Fitting a minibinder to a putative glycosyl hydrolase

A site that mixes hydrophobic side chains, exposed backbone and acidic groups poses a chemical problem: a binder must cover the greasy parts while finding partners for the polar groups it takes out of water. Here that site belongs to a putative secreted glycosyl hydrolase from Gammaproteobacteria, and the binder is a helical protein of 67 residues. All structures and binding outcomes below are computed predictions, not measurements.

Target sequence: MADYTEGLANANRFEPGIITAGQPTAAQLEAAQAQGVKTVVNLRSDGEMKDFDEAALVKKTGMNYVHIPVAGPNDINEANARLLDEALVPGALPALVHCGSANRVGALIAYRARFIQHKNDHESMGLGIVAGLDPDGSLLDAVAQKIG

Starting binder: MSPEERRTAEMLAGMLDRKLKYLGKLFVKTMEAAAESGDDEHRRDLIDDYLEAVEIAFRLVGEVAEQ

Here is the predicted structure of the unmutated complex.
């Protein structure tokens, strides 16, 4: 597939049909729609968004827009993991899941793997790291504590 | 190398870098716990658990690479 992920911050091919990343530009979001992306999941908090109205752009393109604000470790929880899981049902794919750098995306994916998908702690942490969880970041210990 | 191949290699390299950093941190914690244990069986269990984490980490990279 022509690759809308060219230049996309911290992009990972997490699973077939699911790209995780940092913040896409408006042009990258338009390219994603043009290349068949159906769903954009944004984990950035409301006070964090500054460059353009992402929700308006994504909705104008006809892609589904799912906003699950994650400001810190307390937002890595079952409610948000379940919202993420629901956003990624097969009919909603292909999907782009992003935050600022993919770190929070990786954290929530690890939690989802552990508690929604019922994987063991090592596989859950491993999947989070595949998706962008930063081992030098502030969320690593909190996520490992919750999963272990 | 084609532009697509370069992007794939960069994504896999970033993923592997994160896993190596994580496994390094986990190794230090495991060795510290093992050094403090007075029980050979518990020390062995800690090391075996770490090796499972290593196996899973590299299997997951391989699965992504095959996509």
């Amino acid at each position: 597939m022509a690759d809308y992920t060219e230049g996309l911050a911290n992009a990972n091919r997490f699973e077939p049909g699911i790209i995780t990343a940092g913040q896409p530009t408006a042009a990258q979001l338009e390219a994603a729609q043009a290349q068949g992306v159906k769903t954009v999941v944004n984990l950035r908090s409301d006070g964090e968004m500054k460059d353009f109205d992402e929700a308006a752009l994504v909705k104008k393109t006809g892609m589904n827009y799912v906003h699950i604000p994650v400001a810190g470790p307390n937002d890595i929880n079952e409610a948000n993991a379940r919202l993420l899981d629901e956003a990624l049902v097969p009919g909603a794919l292909p999907a782009l899941v992003h935050c600022g750098s993919a770190n929070r995306v990786g954290a929530l994916i690890a939690y989802r793997a552990r508690f929604i998908q019922h994987k063991n702690d090592h596989e859950s942490m491993g999947l989070g790291i595949v998706a962008g969880l930063d081992p030098d970041g502030s969320l690593l210990d909190a996520v490992a504590q919750k999963i272990g | 190398m084609s532009p697509e191949e370069r992007r794939t290699a960069e994504m896999l390299a970033g993923m592997l870098d994160r896993k190596l950093k994580y496994l390094g941190k986990l190794f230090v914690k495991t060795m510290e716990a093992a050094a403090e244990s007075g029980d050979d069986e518990h020390r062995r269990d800690l090391i075996d658990d770490y090796l499972e984490a290593v196996e899973i980490a590299f299997r997951l990279v391989g699965e992504v690479a095959e996509q």

The binder's first helix runs from target Glu6 and Arg13, past Ile129 and Val130, to Asp136 and Asp141. Its second helix lies along target His122, Glu123 and Leu127. Each trial makes one or more swaps in the best design so far, initially the starting binder.

Trial 1 makes R7K+R59H, and the variant is predicted to bind far less tightly than the start. Binder Arg7 forms salt bridges with target Asp3 and Glu6, whereas lysine only grazes Thr5. On the second helix, histidine gives up the bridge from Arg59 to target Glu123. Lost charge pairing is a plausible cause, but the two swaps cannot be judged separately.

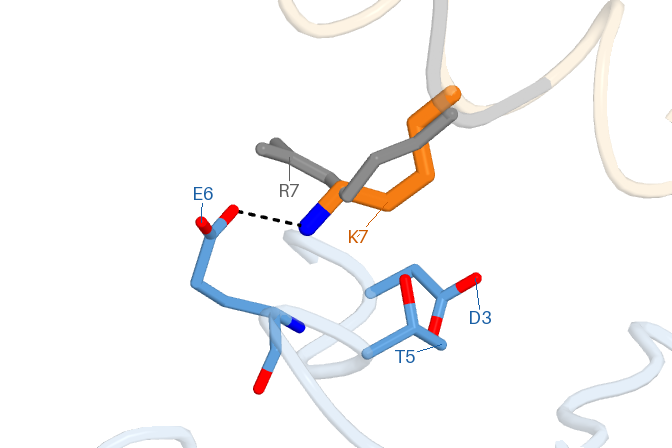
R7K near target Asp3, Thr5 and Glu6, with the old side chain gray, the new one orange and target residues blue. Only one of the repeated predictions is pictured each time, with dashes for its possible hydrogen bonds; the text goes by what most predictions agree on, which may be fewer bonds.

Carrying K25R in trial 2, the binder is expected to bind about as well as before. Arginine at this first-helix position keeps lysine's contact with target Pro135 and its salt bridge to Asp136, and adds a hydrogen bond to the Pro135 backbone. The extra bond brings no evident gain, so Lys25 stays.

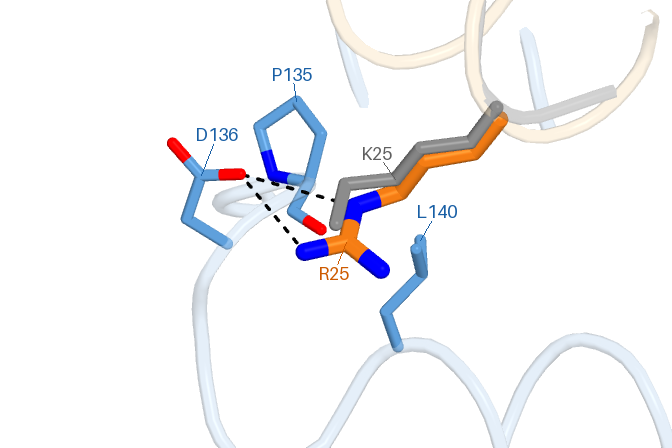
K25R beside target Pro135, Asp136 and Leu140.

In trial 3, A53M makes for a much poorer predicted binder. Both side chains reach from the second helix to target His122, but with methionine, binder Lys19 and Gln67 lose their hydrogen bonds to the target backbone. Extra bulk here may nudge the binder out of register.

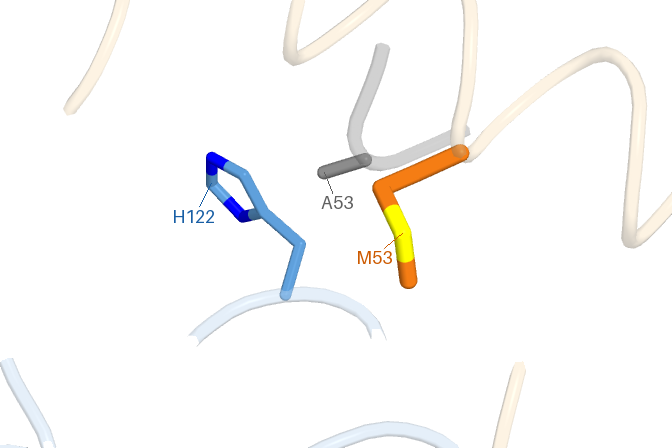
A53M beside target His122.

With D49H+R59V in trial 4, modelled engagement of the target falls sharply. Binder Asp49 normally hydrogen-bonds to target His122, and Arg59 pairs with target Glu123. Both polar anchors of the second helix are replaced at once, and the variant cannot be placed reliably enough to read new contacts.

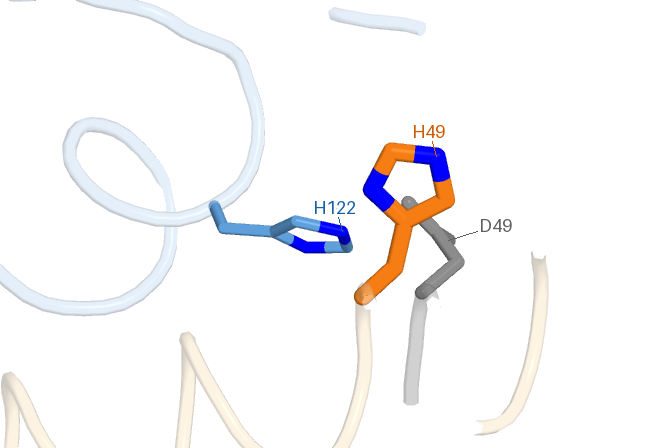
D49H near target His122, with the variant overlaid on the earlier design's pose.

Trial 5 makes R18F+Q67Y, and predicted binding is far weaker. Arg18, on the binder's first helix, hydrogen-bonds to target Asn12 and the backbone of Ile129 and Val130, which a phenyl ring cannot do. The binder's terminal Gln67 bonds to the backbone of target Phe14. The variant has no dependable placement, and either swap could be responsible.

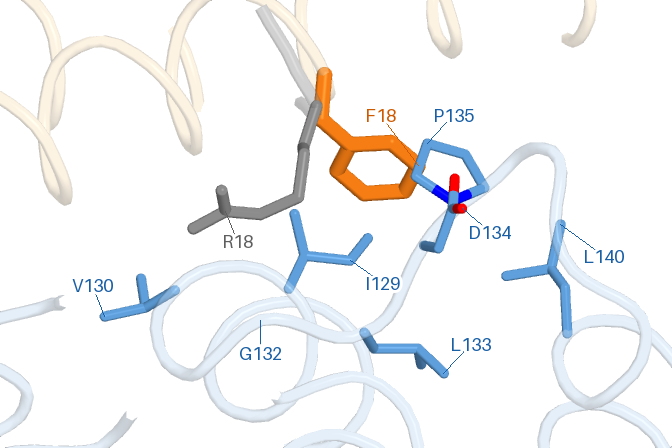
R18F overlaid on the earlier design's pose, near target Ile129, Val130, Gly132 and Pro135.

Carrying Y22F in trial 6, the binder is expected to be much weaker. Tyr22 on the first helix rests against target Met125, Ile129 and Leu140, while with phenylalanine the binding mode becomes uncertain. Only a hydroxyl is removed, and it has no identified hydrogen-bond partner on the target, so the contacts do not explain the loss.

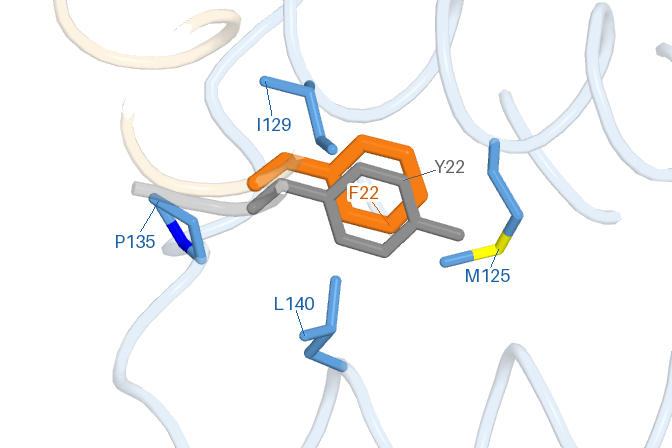
Y22F among target Met125, Ile129, Pro135 and Leu140.

In trial 7, M11E+A53H gives a far poorer binder by prediction. On the first helix, Glu11 loses methionine's contact with target Ala11 but gains a salt bridge and a backbone hydrogen bond with Arg13. Binder His53 adds a hydrogen bond to target His122. Meanwhile binder Arg7 loses its bridge to target Glu6, Arg59 its bridge to target Glu123, and Gln67 its backbone bond. Attractive local gains can come with losses elsewhere.

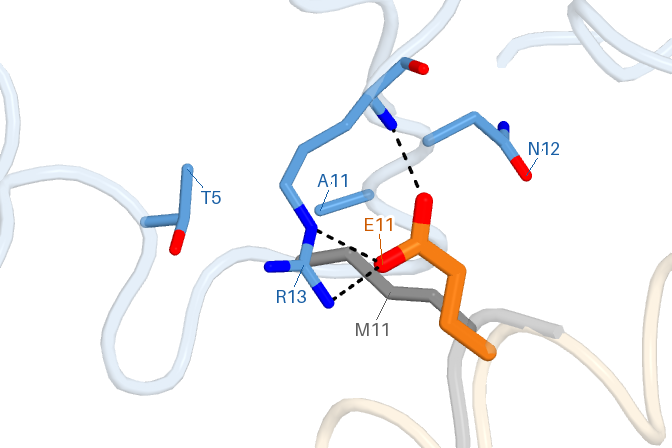
M11E near target Thr5, Ala11, Asn12 and Arg13.

With D49Y in trial 8, computed engagement drops steeply. Tyrosine touches target His122, Met125 and Ala144, but aspartate's hydrogen bond to His122 is gone and the binder sits differently. The ring may not fit the original arrangement.

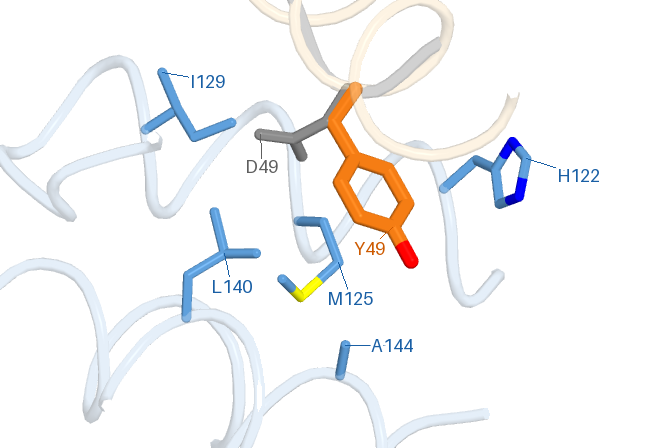
D49Y near target His122, Met125 and Ala144, with the old binder overlaid on the new pose.

Trial 9 makes R18I, and the variant is predicted to bind far less tightly. Isoleucine's short, branched side chain cannot replace arginine's hydrogen bonds to target Asn12, Ile129 and Val130, which may be why no convincing complex emerges.

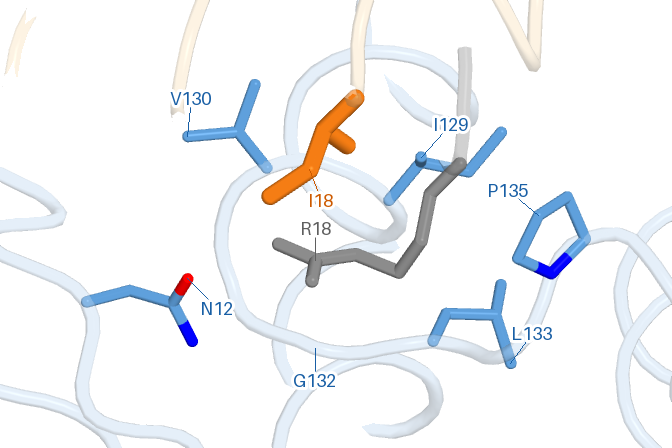
R18I near target Asn12, Ile129, Val130 and Pro135.

Carrying R18L in trial 10, the binder is expected to be much weaker, and its position on the target is unresolved. Leucine suits a helix better than isoleucine does, so the missing reach and polar tip of arginine are a likelier explanation than helix stability.

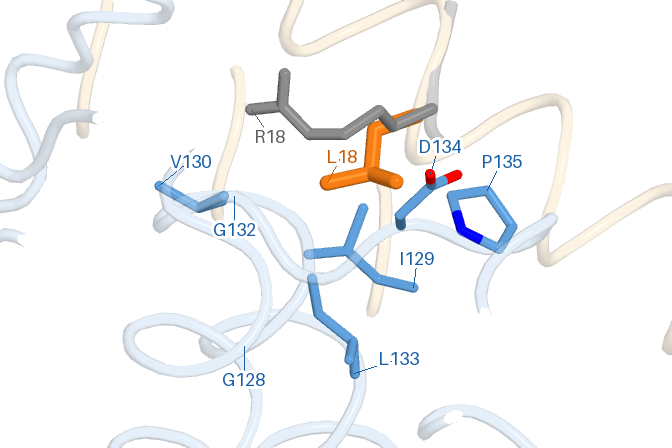
R18L overlaid on the earlier design's pose, near target Ile129, Val130, Gly132 and Pro135.

In trial 11, Y22W makes the design a poorer predicted binder, though the loss is smaller than with phenylalanine. Tryptophan keeps contact with target Met125 and Ile129 but trades Leu140 for Gly126. Farther off, binder Arg7 loses its bridge to target Asp3. The patch seems to accept the larger ring imperfectly.

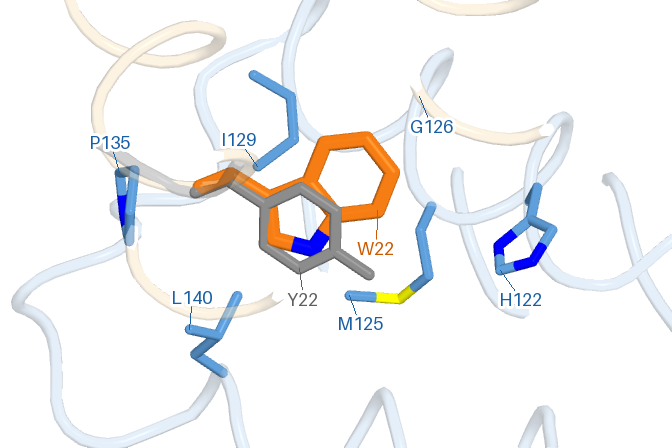
Y22W among target Met125, Gly126, Ile129 and Leu140.

With D49G in trial 12, modelled engagement wanes greatly. Glycine still hydrogen-bonds to target His122 through its backbone, but has no side chain to lay against the ring. Despite some new contacts elsewhere, binder Lys21 loses its bridge to target Asp136, and Gln67 its backbone bond. Glycine may also loosen the second helix.

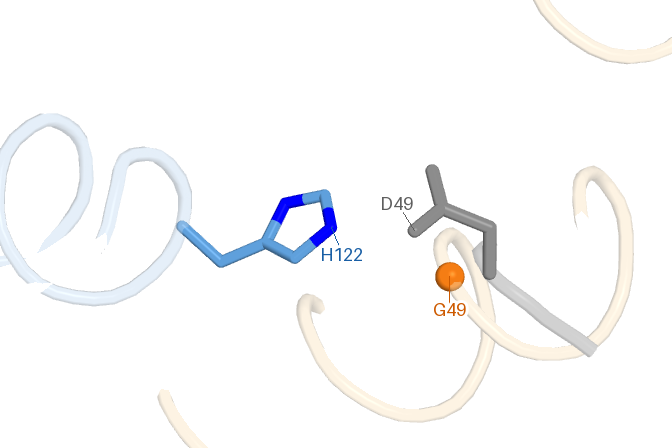
D49G beside target His122.

Trial 13 makes R7K+Y22S, and predicted binding is far weaker, with no trustworthy placement. Serine has a hydroxyl but lacks the ring that covers target Met125, Ile129 and Leu140. That could account for the result, although binder Arg7, the partner of target Asp3 and Glu6, changes too.

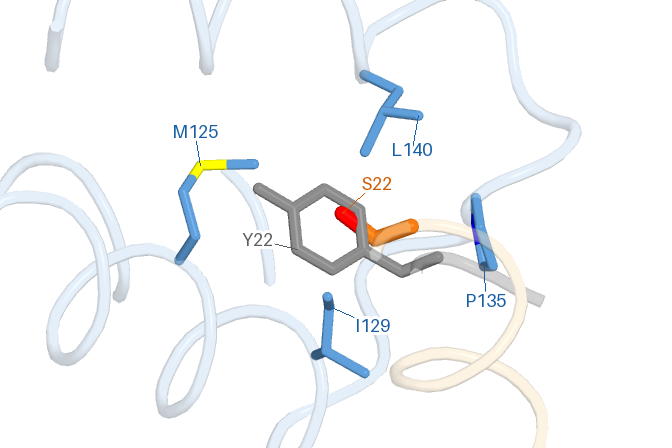
Y22S overlaid on the earlier design's pose, near target Met125, Ile129 and Leu140.

Carrying D39S in trial 14, the binder is expected to be stronger than the best design so far, which is still the start. Position 39 lies in the loop between the binder's helices, and neither residue makes lasting contact with the target. Binder Arg7 even loses its bridge to target Asp3, so the contacts do not explain the gain. An effect on loop shape or overall charge is possible. D39S is carried forward.

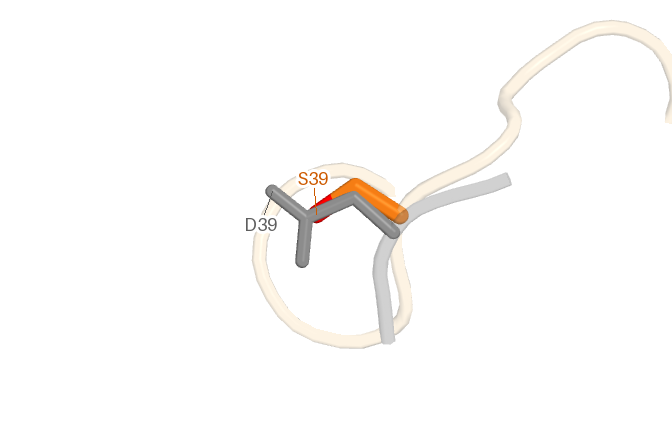
D39S, with no target residue close enough to be drawn.

In trial 15, A9L+M15I makes a better predicted binder than the D39S design. On the first helix, position 9 has no steady target partner before or after, while Ile15 rests on target Val130 as methionine did. Binder Lys25 gains a bond to the backbone of target Pro135, and Met11 leaves target Ala11. Compact isoleucine may fit valine well, or leucine may help indirectly. Neither is tested alone, and both are kept.

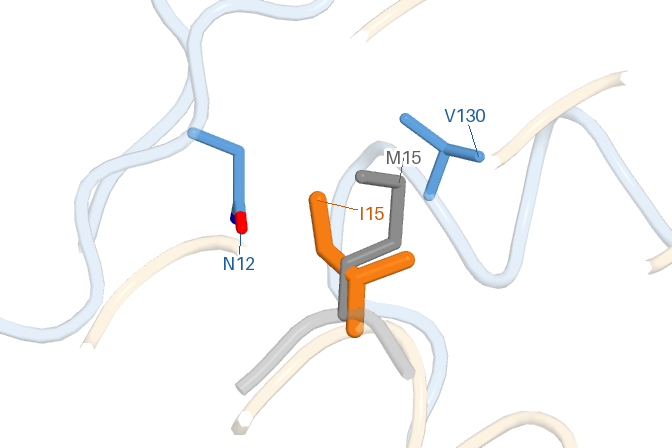
M15I near target Asn12 and Val130.

With T8Y+I15W in trial 16, computed engagement falls far below that of the best design so far. Tyr8 loses threonine's hydrogen bond to target Arg13. Trp15 reaches further than isoleucine, touching target Asn12, Arg13 and Val130 and adding hydrogen bonds. Yet binder Lys19 lets go of target Gly126 and Ile129, so the large ring may prop the helix away. Neither swap is kept.

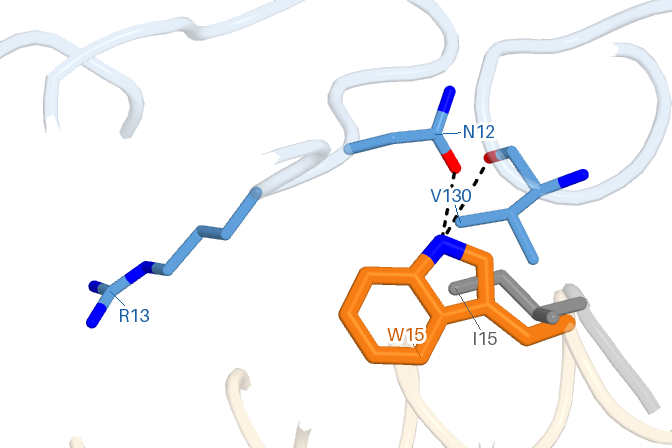
I15W near target Asn12, Arg13 and Val130.

Trial 17 makes R18N, and the variant is predicted to bind far less tightly, in no well-defined orientation. Asparagine can donate hydrogen bonds, but it is neutral and probably too short to span target Asn12 and the Ile129 and Val130 backbone as arginine does. Polarity alone appears insufficient.

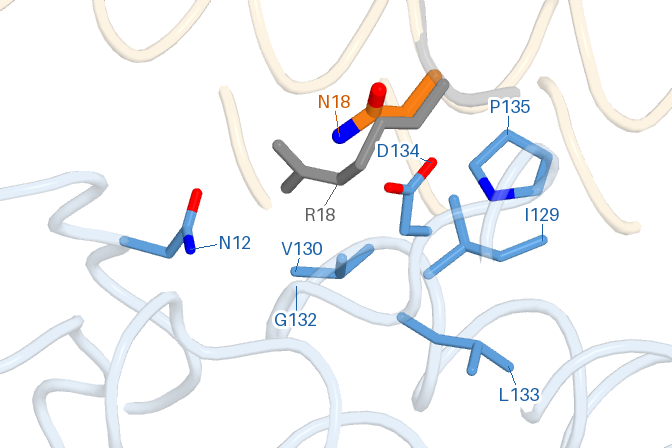
R18N overlaid on the earlier design's pose, near target Asn12, Ile129, Val130 and Pro135.

Carrying K19Q in trial 18, the binder is expected to be stronger than the best design so far. Like lysine, glutamine at this first-helix position bonds to the backbone of target Gly126 and leans on Ile129. Binder Arg18, Val64 and Gln67 each shed a contact, so the contacts offer no clear reason for the gain. Perhaps a neutral donor costs less to take out of water than a charged one. K19Q is kept.

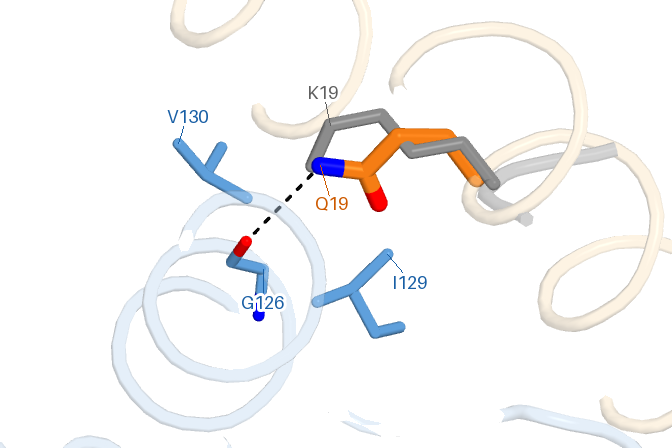
K19Q near target Gly126, Ile129 and Val130.

The best design overall carries A9L+M15I+K19Q+D39S and is predicted to bind far better than the start.

Final binder: MSPEERRTLEMLAGILDRQLKYLGKLFVKTMEAAAESGSDEHRRDLIDDYLEAVEIAFRLVGEVAEQ

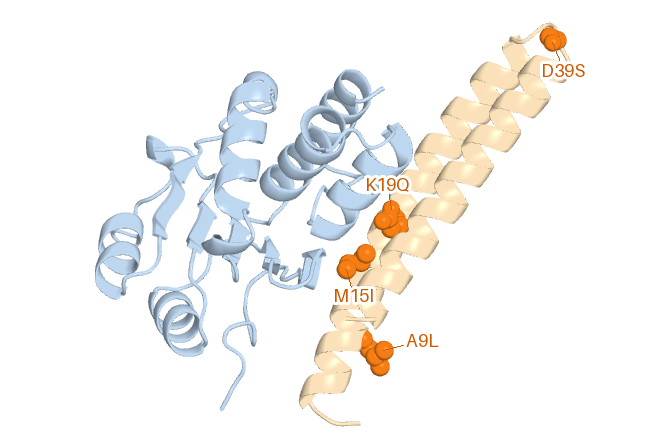
The whole final complex, with the target pale blue, the binder pale orange and the side chains that differ from the start as orange spheres.

Against this target, the predictions favor a first helix built around Arg18 and Tyr22. Position 18 wants arginine's long, charged donor, reaching target Asn12 and the backbone of Ile129 and Val130. Position 22 prefers tyrosine, even over other aromatics, against target Met125, Ile129 and Leu140. Nearby, the favored design has a modest hydrophobic residue at 15 and neutral glutamine at 19, with Thr8 bonding to target Arg13. Binder lysines 21, 25 and 29 meet target Asp136 and Asp141, and arginine serves about equally at 25.

On the second helix, the predictions favor Asp49 and a small Ala53 around target His122. Arg59 is retained opposite target Glu123, though it is only changed alongside other swaps. Away from the interface, Ser39 is favored, as is Leu9 in company with Ile15. The predictions argue against hydrophobic or shortened replacements for Arg18, glycine at 49, and bulk at 49, 53 or the pair 8 and 15, even when the larger side chain adds contacts of its own.